Engineer: The site on the CRISPR-associated endoribonuclease Cas2 mixes hydrophobic side chains with charged groups and backbone that need polar partners. How does a minibinder satisfy both?

The target sequence is: MYIILVYDIGEKRVGKMLKLCRKYLNWIQNSVFEGEISEVKLLELKSRAAGIMEKEEDSLIIFSSRQERWLEKEIIGKERSATDIFL

The starting binder is: SDPAAAQAAFDEIGLDDAFADAQANGADEFESTVAARVDEVVGRLTPAQRREFYTITIKRLLELLDQANSPKLFIEMVTLIVKYRDERRALR

Computed backbone of the complex, before any changes:
């Protein structure tokens, strides 16, 4: 499946998150990554990312396309909508 | 007022027109086109007006994101959203 991943991670942890995400996805810029990933590898990435995150401070959003639909969204960590992550 | 000036600046960049053009003719230049237009207008805004302008722009990009007809356009839109999130936060 193809995904776009965006995170909002505290400065002390952002370096670790960047290094982690670069193992699975292509870094575009800032906190934005994209690429093709298997469900198994995505599950692995989410688990390792959760280990870095502070649940009450950090957030991560995943946009995925399984066919030609773009708006399956998954939000991990603090938050309730994509608007909250981006503002 | 700050909301009025921010809205006028947003209207001036023609985001919806740039999006429609990218949908019809290809997304290769969408990010650079929008960024250039944003650079032209934000120089005329106070920090408070820029903060409001970025809020309006991010929200509109998020609304249009569902309609993106290609991975390339989707990525360029997300790239702009994150860029303007960071610039808005830097204004404090």
């Amino acid at each position: 499946m193809y995904i776009i991943l965006v995170y909002d991670i505290g400065e002390k942890r952002v370096g670790k998150m960047l290094k982690l995400c670069r193992k699975y996805l292509n870094w575009i810029q800032n906190s934005v990554f994209e690429g093709e990933i298997s469900e198994v590898k995505l599950l692995e990435l989410k688990s390792r990312a959760a280990g870095i995150m502070e649940k009450e401070e950090d957030s991560l959003i995943i946009f995925s396309s399984r066919q030609e639909r773009w708006l399956e969204k998954e939000i991990i960590g603090k938050e309730r909508s994509a608007t909250d992550i981006f503002l | 007022s700050d909301p009025a000036a921010a809205q006028a600046a947003f209207d001036e960049i023609g985001l919806d027109d740039a999006f429609a053009d990218a949908q019809a003719n290809g997304a290769d230049e969408f990010e650079s086109t929008v960024a250039a237009r944003v650079d032209e207008v934000v120089g005329r805004l106070t920090p408070a007006q820029r903060r409001e302008f970025y809020t309006i722009t991010i929200k509109r990009l998020l609304e249009l994101l569902d309609q993106a007809n290609s991975p390339k356009l989707f990525i360029e839109m997300v790239t702009l959203i994150v860029k303007y999130r960071d610039e808005r936060r830097a204004l404090r």

Analyst: We can compare single edits with the incumbent, the best design so far. Every structure here, like every gain, loss or tie, is a computational estimate rather than a measurement.

Engineer: The first round changes binder Phe74 to Tyr, in helix 5. What does the phenylalanine touch, and what happens?

Analyst: The starting binder cannot be placed reliably, so its contacts are unknown. The variant ranks about the same and is not kept. Its placement is also uncertain.

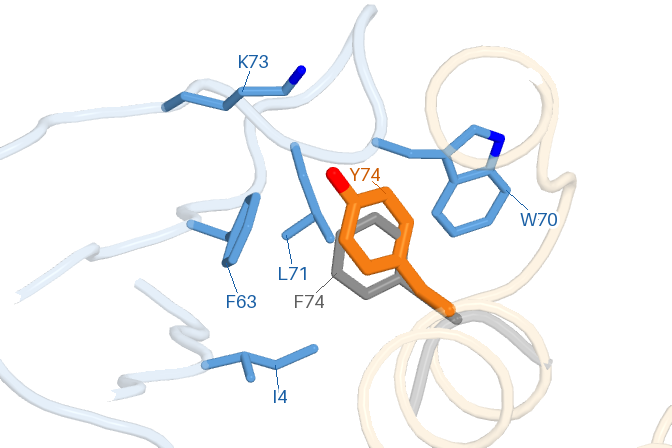
Binder Phe74 (gray) to Tyr (orange), with target Ile4, Phe63, Trp70, Leu71 and Lys73 in blue. Each close-up shows one of several predicted models, with close polar atoms joined by dashes; the description keeps to bonds found in a majority of the models.

Engineer: What about Thr79 to Lys, in the same helix, again without known contacts?

Analyst: It ranks better and becomes the incumbent. The binder now has a defined position, with Lys79 against target Ile28 and Gln29. Lysine's long hydrocarbon stem may reach a surface that threonine cannot.

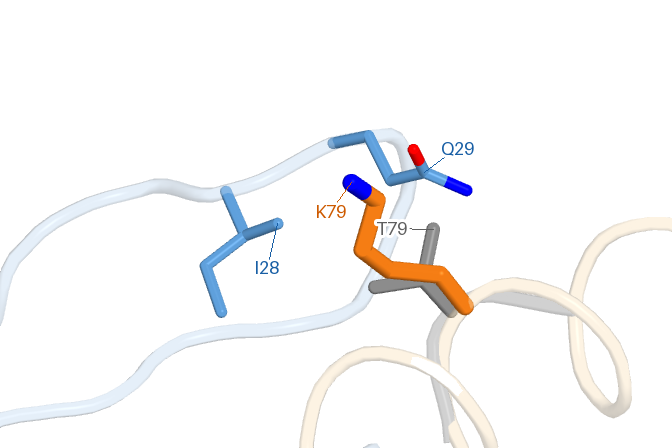
Thr79 to Lys, with target Ile28 and Gln29.

Engineer: Pro71, in helix 5, grazes target Tyr2 and Trp70. How does Pro71 to Trp fare?

Analyst: Predicted binding is essentially unchanged, so proline stays. Tryptophan covers target Tyr2, Ile4, Ser64, Ser65 and Trp70, and contacts appear elsewhere too. Why they bring no benefit is unclear.

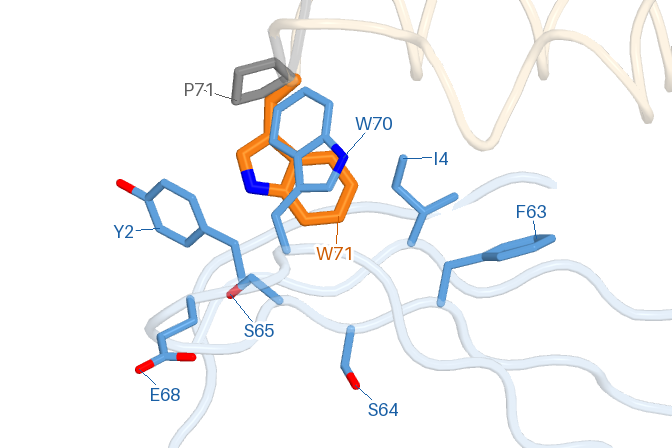
Pro71 to Trp, with target Tyr2, Ile4, Ser64, Ser65 and Trp70.

Engineer: Binder Phe74 now rests on target Ile4, Phe63 and Trp70. What does Phe74 to Thr do?

Analyst: It ranks about level, and the incumbent stands. Threonine meets target Ile4 and Leu71, while other contacts come and go. The aromatic ring appears dispensable.

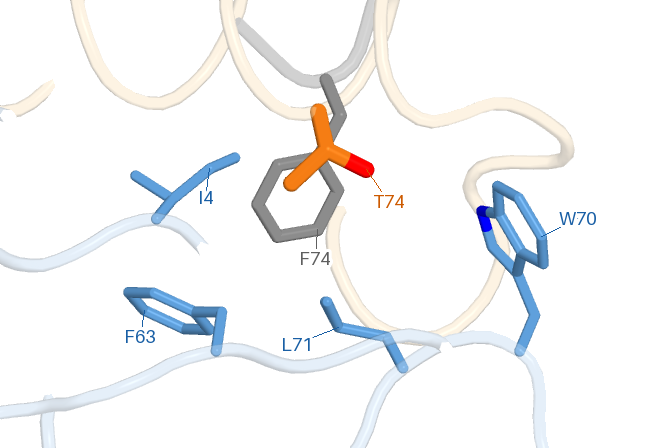
Phe74 to Thr, with target Ile4, Phe63, Trp70 and Leu71.

Engineer: And Ile75 to Val, where helix 5 touches target Ile4?

Analyst: The calculation has no clear preference, so isoleucine remains. Valine still reaches target Ile4, suggesting that the deleted carbon contributes little.

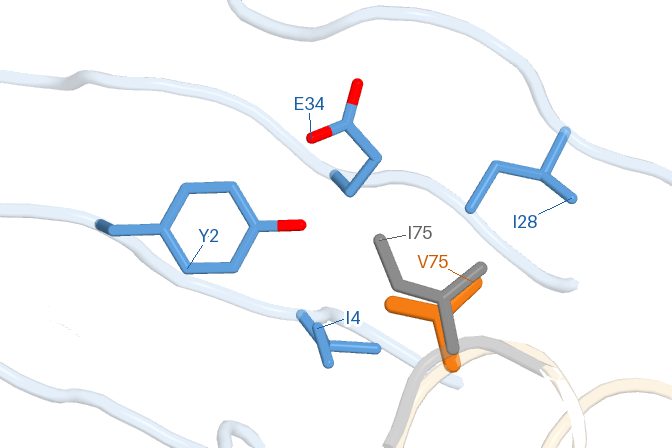
Ile75 to Val, with target Tyr2, Ile4, Ile28 and Glu34.

Engineer: Further along that helix, Ile81 lies against target Phe86. What comes of Ile81 to Lys?

Analyst: It ranks far worse and is dropped. The binder no longer has a reliable placement, plausibly because burying a charge against this hydrophobic residue means stripping away its water.

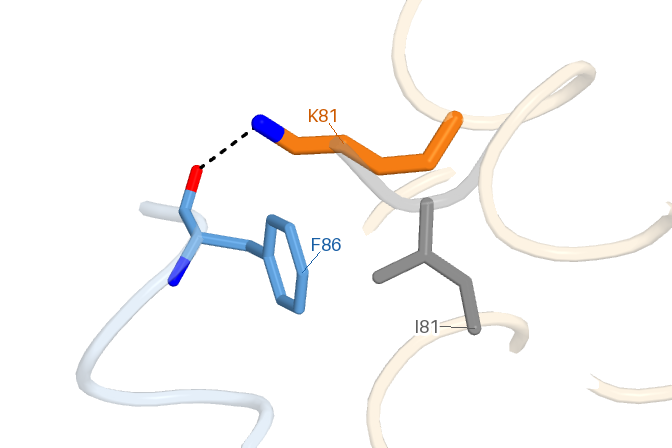
Ile81 to Lys, with target Phe86.

Engineer: Back at the contact with target Ile4, how about Ile75 to Leu?

Analyst: This is expected to be a stronger binder, and it is carried forward. Leucine keeps target Ile4 and adds Ile28, although binder Val78 loosens from target Val32. Since valine makes no difference, branching farther from the backbone may be what helps.

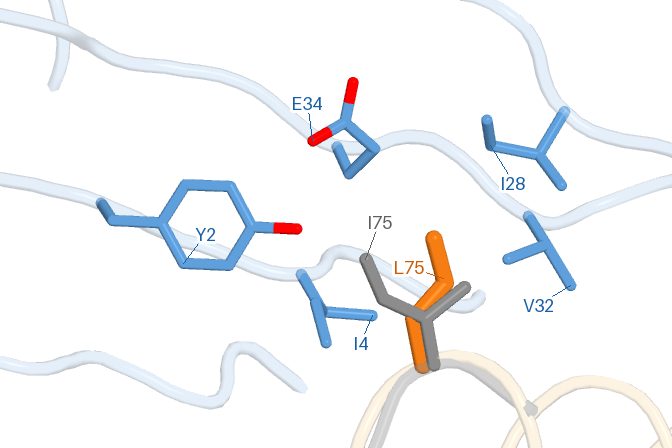
Ile75 to Leu, with target Ile4, Ile28 and Val32.

Engineer: Arg88, in helix 5, leans on target Leu87 and hydrogen-bonds to its backbone. What happens with Arg88 to Tyr?

Analyst: Predicted binding is reduced, so arginine stays. Tyrosine only brushes that leucine and loses the hydrogen bond, while binder Val82 parts from target Phe86. A rigid ring probably cannot reproduce arginine's flexible reach.

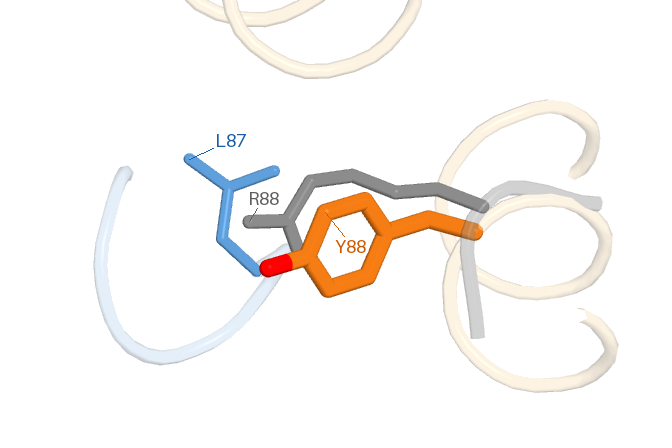
Arg88 to Tyr, with target Leu87.

Engineer: On the same helix, Val82 sits among target Val6, Val32 and Phe86. What of Val82 to Thr?

Analyst: The calculation disfavors it, and valine is retained. Threonine keeps target Val32 and Phe86 but loses Val6. The two side chains have similar shapes, so the likely cost is a hydroxyl in nonpolar surroundings.

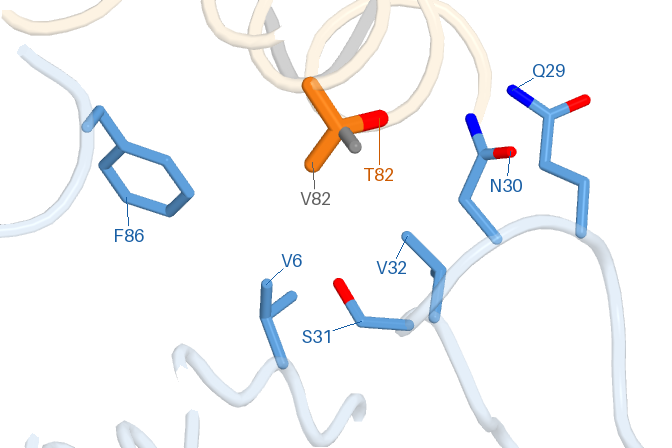
Val82 to Thr, with target Val6, Val32 and Phe86.

Engineer: Arg89, also in helix 5, forms a salt bridge with target Asp8 and hydrogen bonds to the target backbone at Ile85 and Leu87. How does Arg89 to Ile compare?

Analyst: It is expected to be a weaker binder and is set aside. Isoleucine makes no lasting target contact, presumably because this shorter side chain offers neither charge nor hydrogen-bond donors.

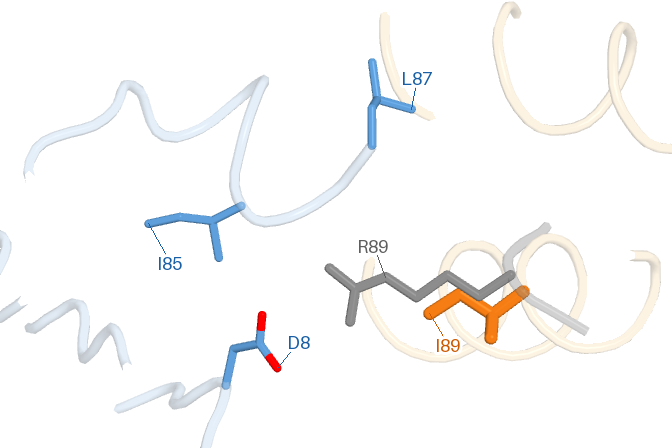
Arg89 to Ile, with target Asp8, Ile85 and Leu87.

Engineer: Binder Ile81 still touches target Phe86. What does Ile81 to Met give?

Analyst: Predicted binding is improved, making this the incumbent. Methionine keeps that contact, and binder Arg85 gains a hydrogen bond to the backbone of target Ile85 and packing against Leu87. A flexible chain that, unlike lysine, is uncharged may let its neighbors settle.

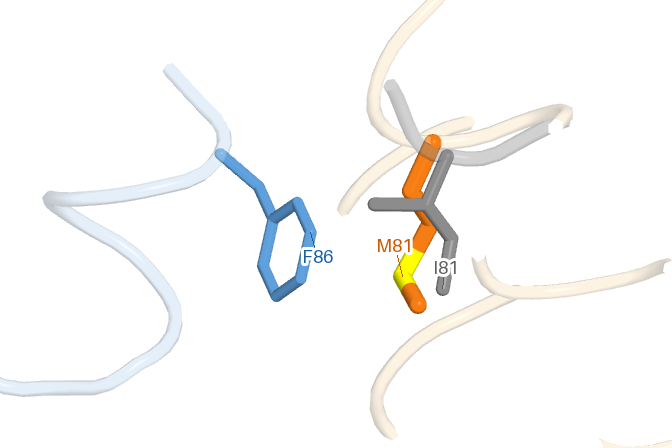
Ile81 to Met, with target Phe86.

Engineer: Val78, in helix 5, only skims target Ile4, Val6, Val32, Phe63 and Phe86. What about Val78 to Ala?

Analyst: It ranks worse, so valine stays. Alanine retains just a faint touch on target Phe86, and binder Asp66 loses target Leu71. Despite its light contacts, valine probably fills a hydrophobic space that alanine leaves open.

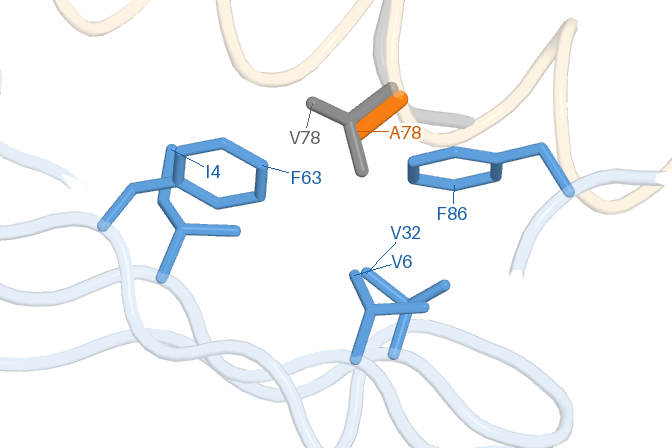
Val78 to Ala, with target Ile4, Val6, Val32, Phe63 and Phe86.

Engineer: In helix 4, Asp66 touches target Leu71 and forms a salt bridge with Lys73. How does Asp66 to Tyr do?

Analyst: Predicted binding is about the same, and the edit is not kept. Tyrosine lightly touches target Phe63, Trp70 and Lys73, while binder Leu62 loses target Phe86. The salt bridge seems inessential, perhaps because water competes for both charges.

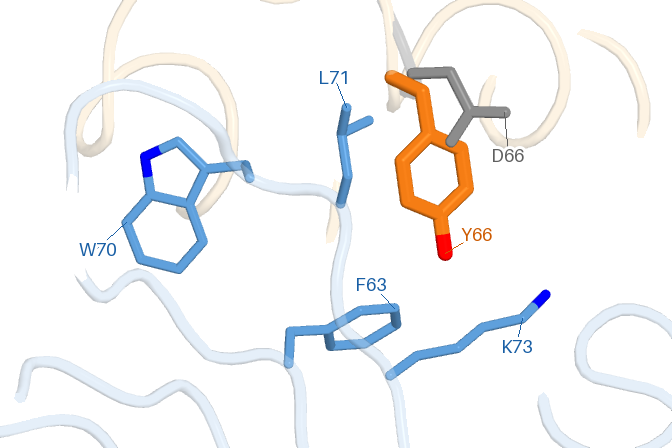
Asp66 to Tyr, with target Phe63, Trp70 and Lys73.

Engineer: And Val82 to Phe, at the position facing target Val6, Val32 and Phe86?

Analyst: The calculation strongly disfavors it, leaving the incumbent in place. No dependable binding arrangement remains, and the ring is probably too large. Together with the threonine result, this suggests a need for something both compact and nonpolar.

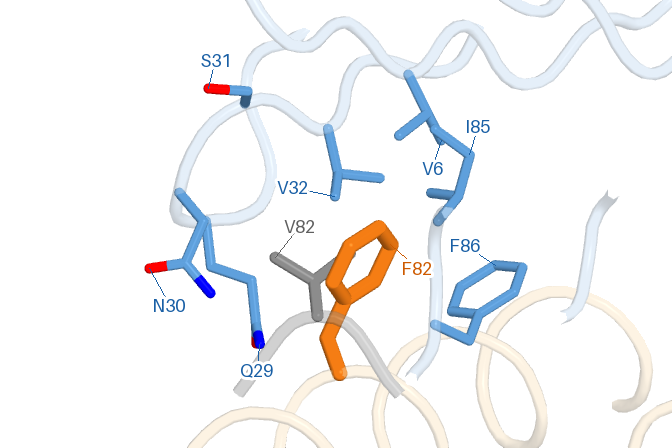
Val82 to Phe, with target Val6, Val32 and Phe86.

Engineer: Binder Phe74 currently contacts target Ile4, Phe63, Trp70 and Leu71. What follows from Phe74 to Val?

Analyst: It ranks better and takes over as incumbent. Valine touches only target Ile4 and Leu71, but binder Val78 now nestles against target Val32 and Phe63. Binder Asp66 and Val82 lose target Leu71 and Val6, respectively. A smaller residue may seat the helix better. Threonine's polarity could cancel that benefit, although its round has a different incumbent.

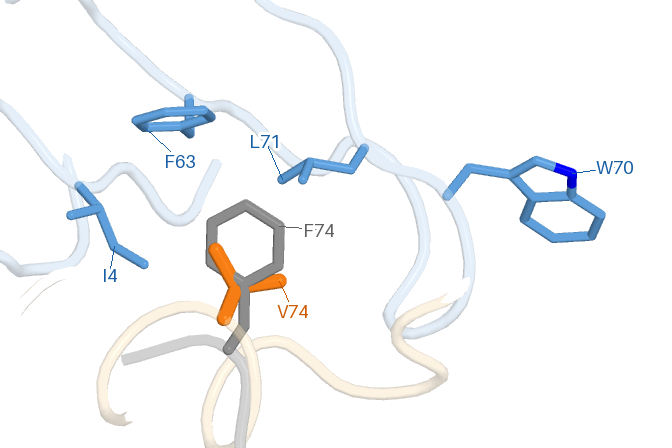
Phe74 to Val, with target Ile4, Phe63, Trp70 and Leu71.

Engineer: Ile58, in helix 4, rests on target Phe86 and Leu87. What is the effect of Ile58 to Trp?

Analyst: Predicted binding is greatly reduced, so isoleucine remains. Tryptophan contacts target Ile85 and Phe86, and binder Leu62 loses target Ala82, Thr83 and Phe86. The bulky ring likely wedges helix 4 away.

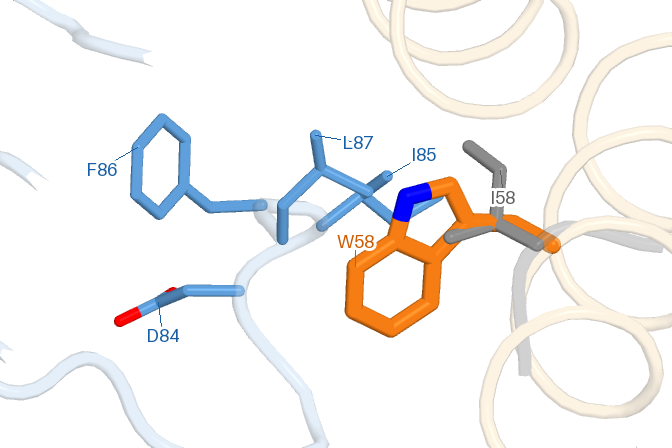
Ile58 to Trp, with target Asp84, Ile85, Phe86 and Leu87.

Engineer: Which design leads overall?

Analyst: The one combining Thr79 to Lys, Ile75 to Leu, Ile81 to Met and Phe74 to Val. It ranks far better than the start and has a confidently predicted interface.

Its sequence is: SDPAAAQAAFDEIGLDDAFADAQANGADEFESTVAARVDEVVGRLTPAQRREFYTITIKRLLELLDQANSPKLVLEMVKLMVKYRDERRALR

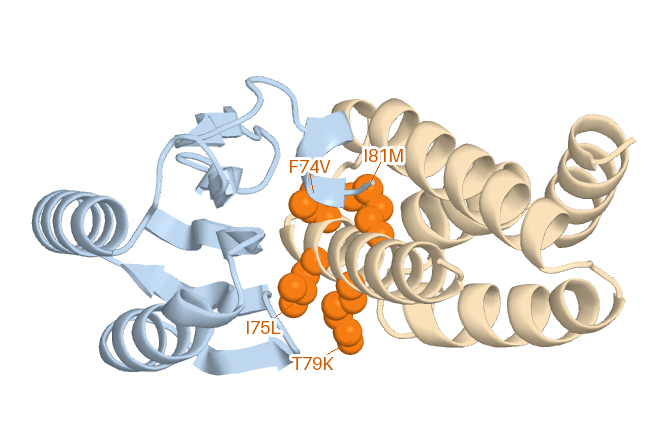
The final complex, with the target pale blue, the binder pale orange and side chains that differ from the start as orange spheres.

Engineer: So what does this target want from a binder?

Analyst: The predictions favor modestly sized nonpolar side chains at binder positions 74, 75, 78 and 82, covering the target's strands around Ile4, Val32 and Phe63. Binder Ile58, Leu62, Met81 and Val82 surround target Phe86.

Beside this core, they favor long, positively charged side chains. Binder Lys79 lies along target Ile28 and Gln29, binder Arg85, Arg88 and Arg89 hydrogen-bond to the backbone at the target's C-terminal end, and Arg89 also pairs with target Asp8.

Aromatic rings at binder positions 66 and 71 bring no predicted gain. The calculation disfavors bulky rings at 58 and 82, lysine at 81, a hydroxyl at 82, shrinking 78, and giving up the arginines' polar contacts at 88 and 89.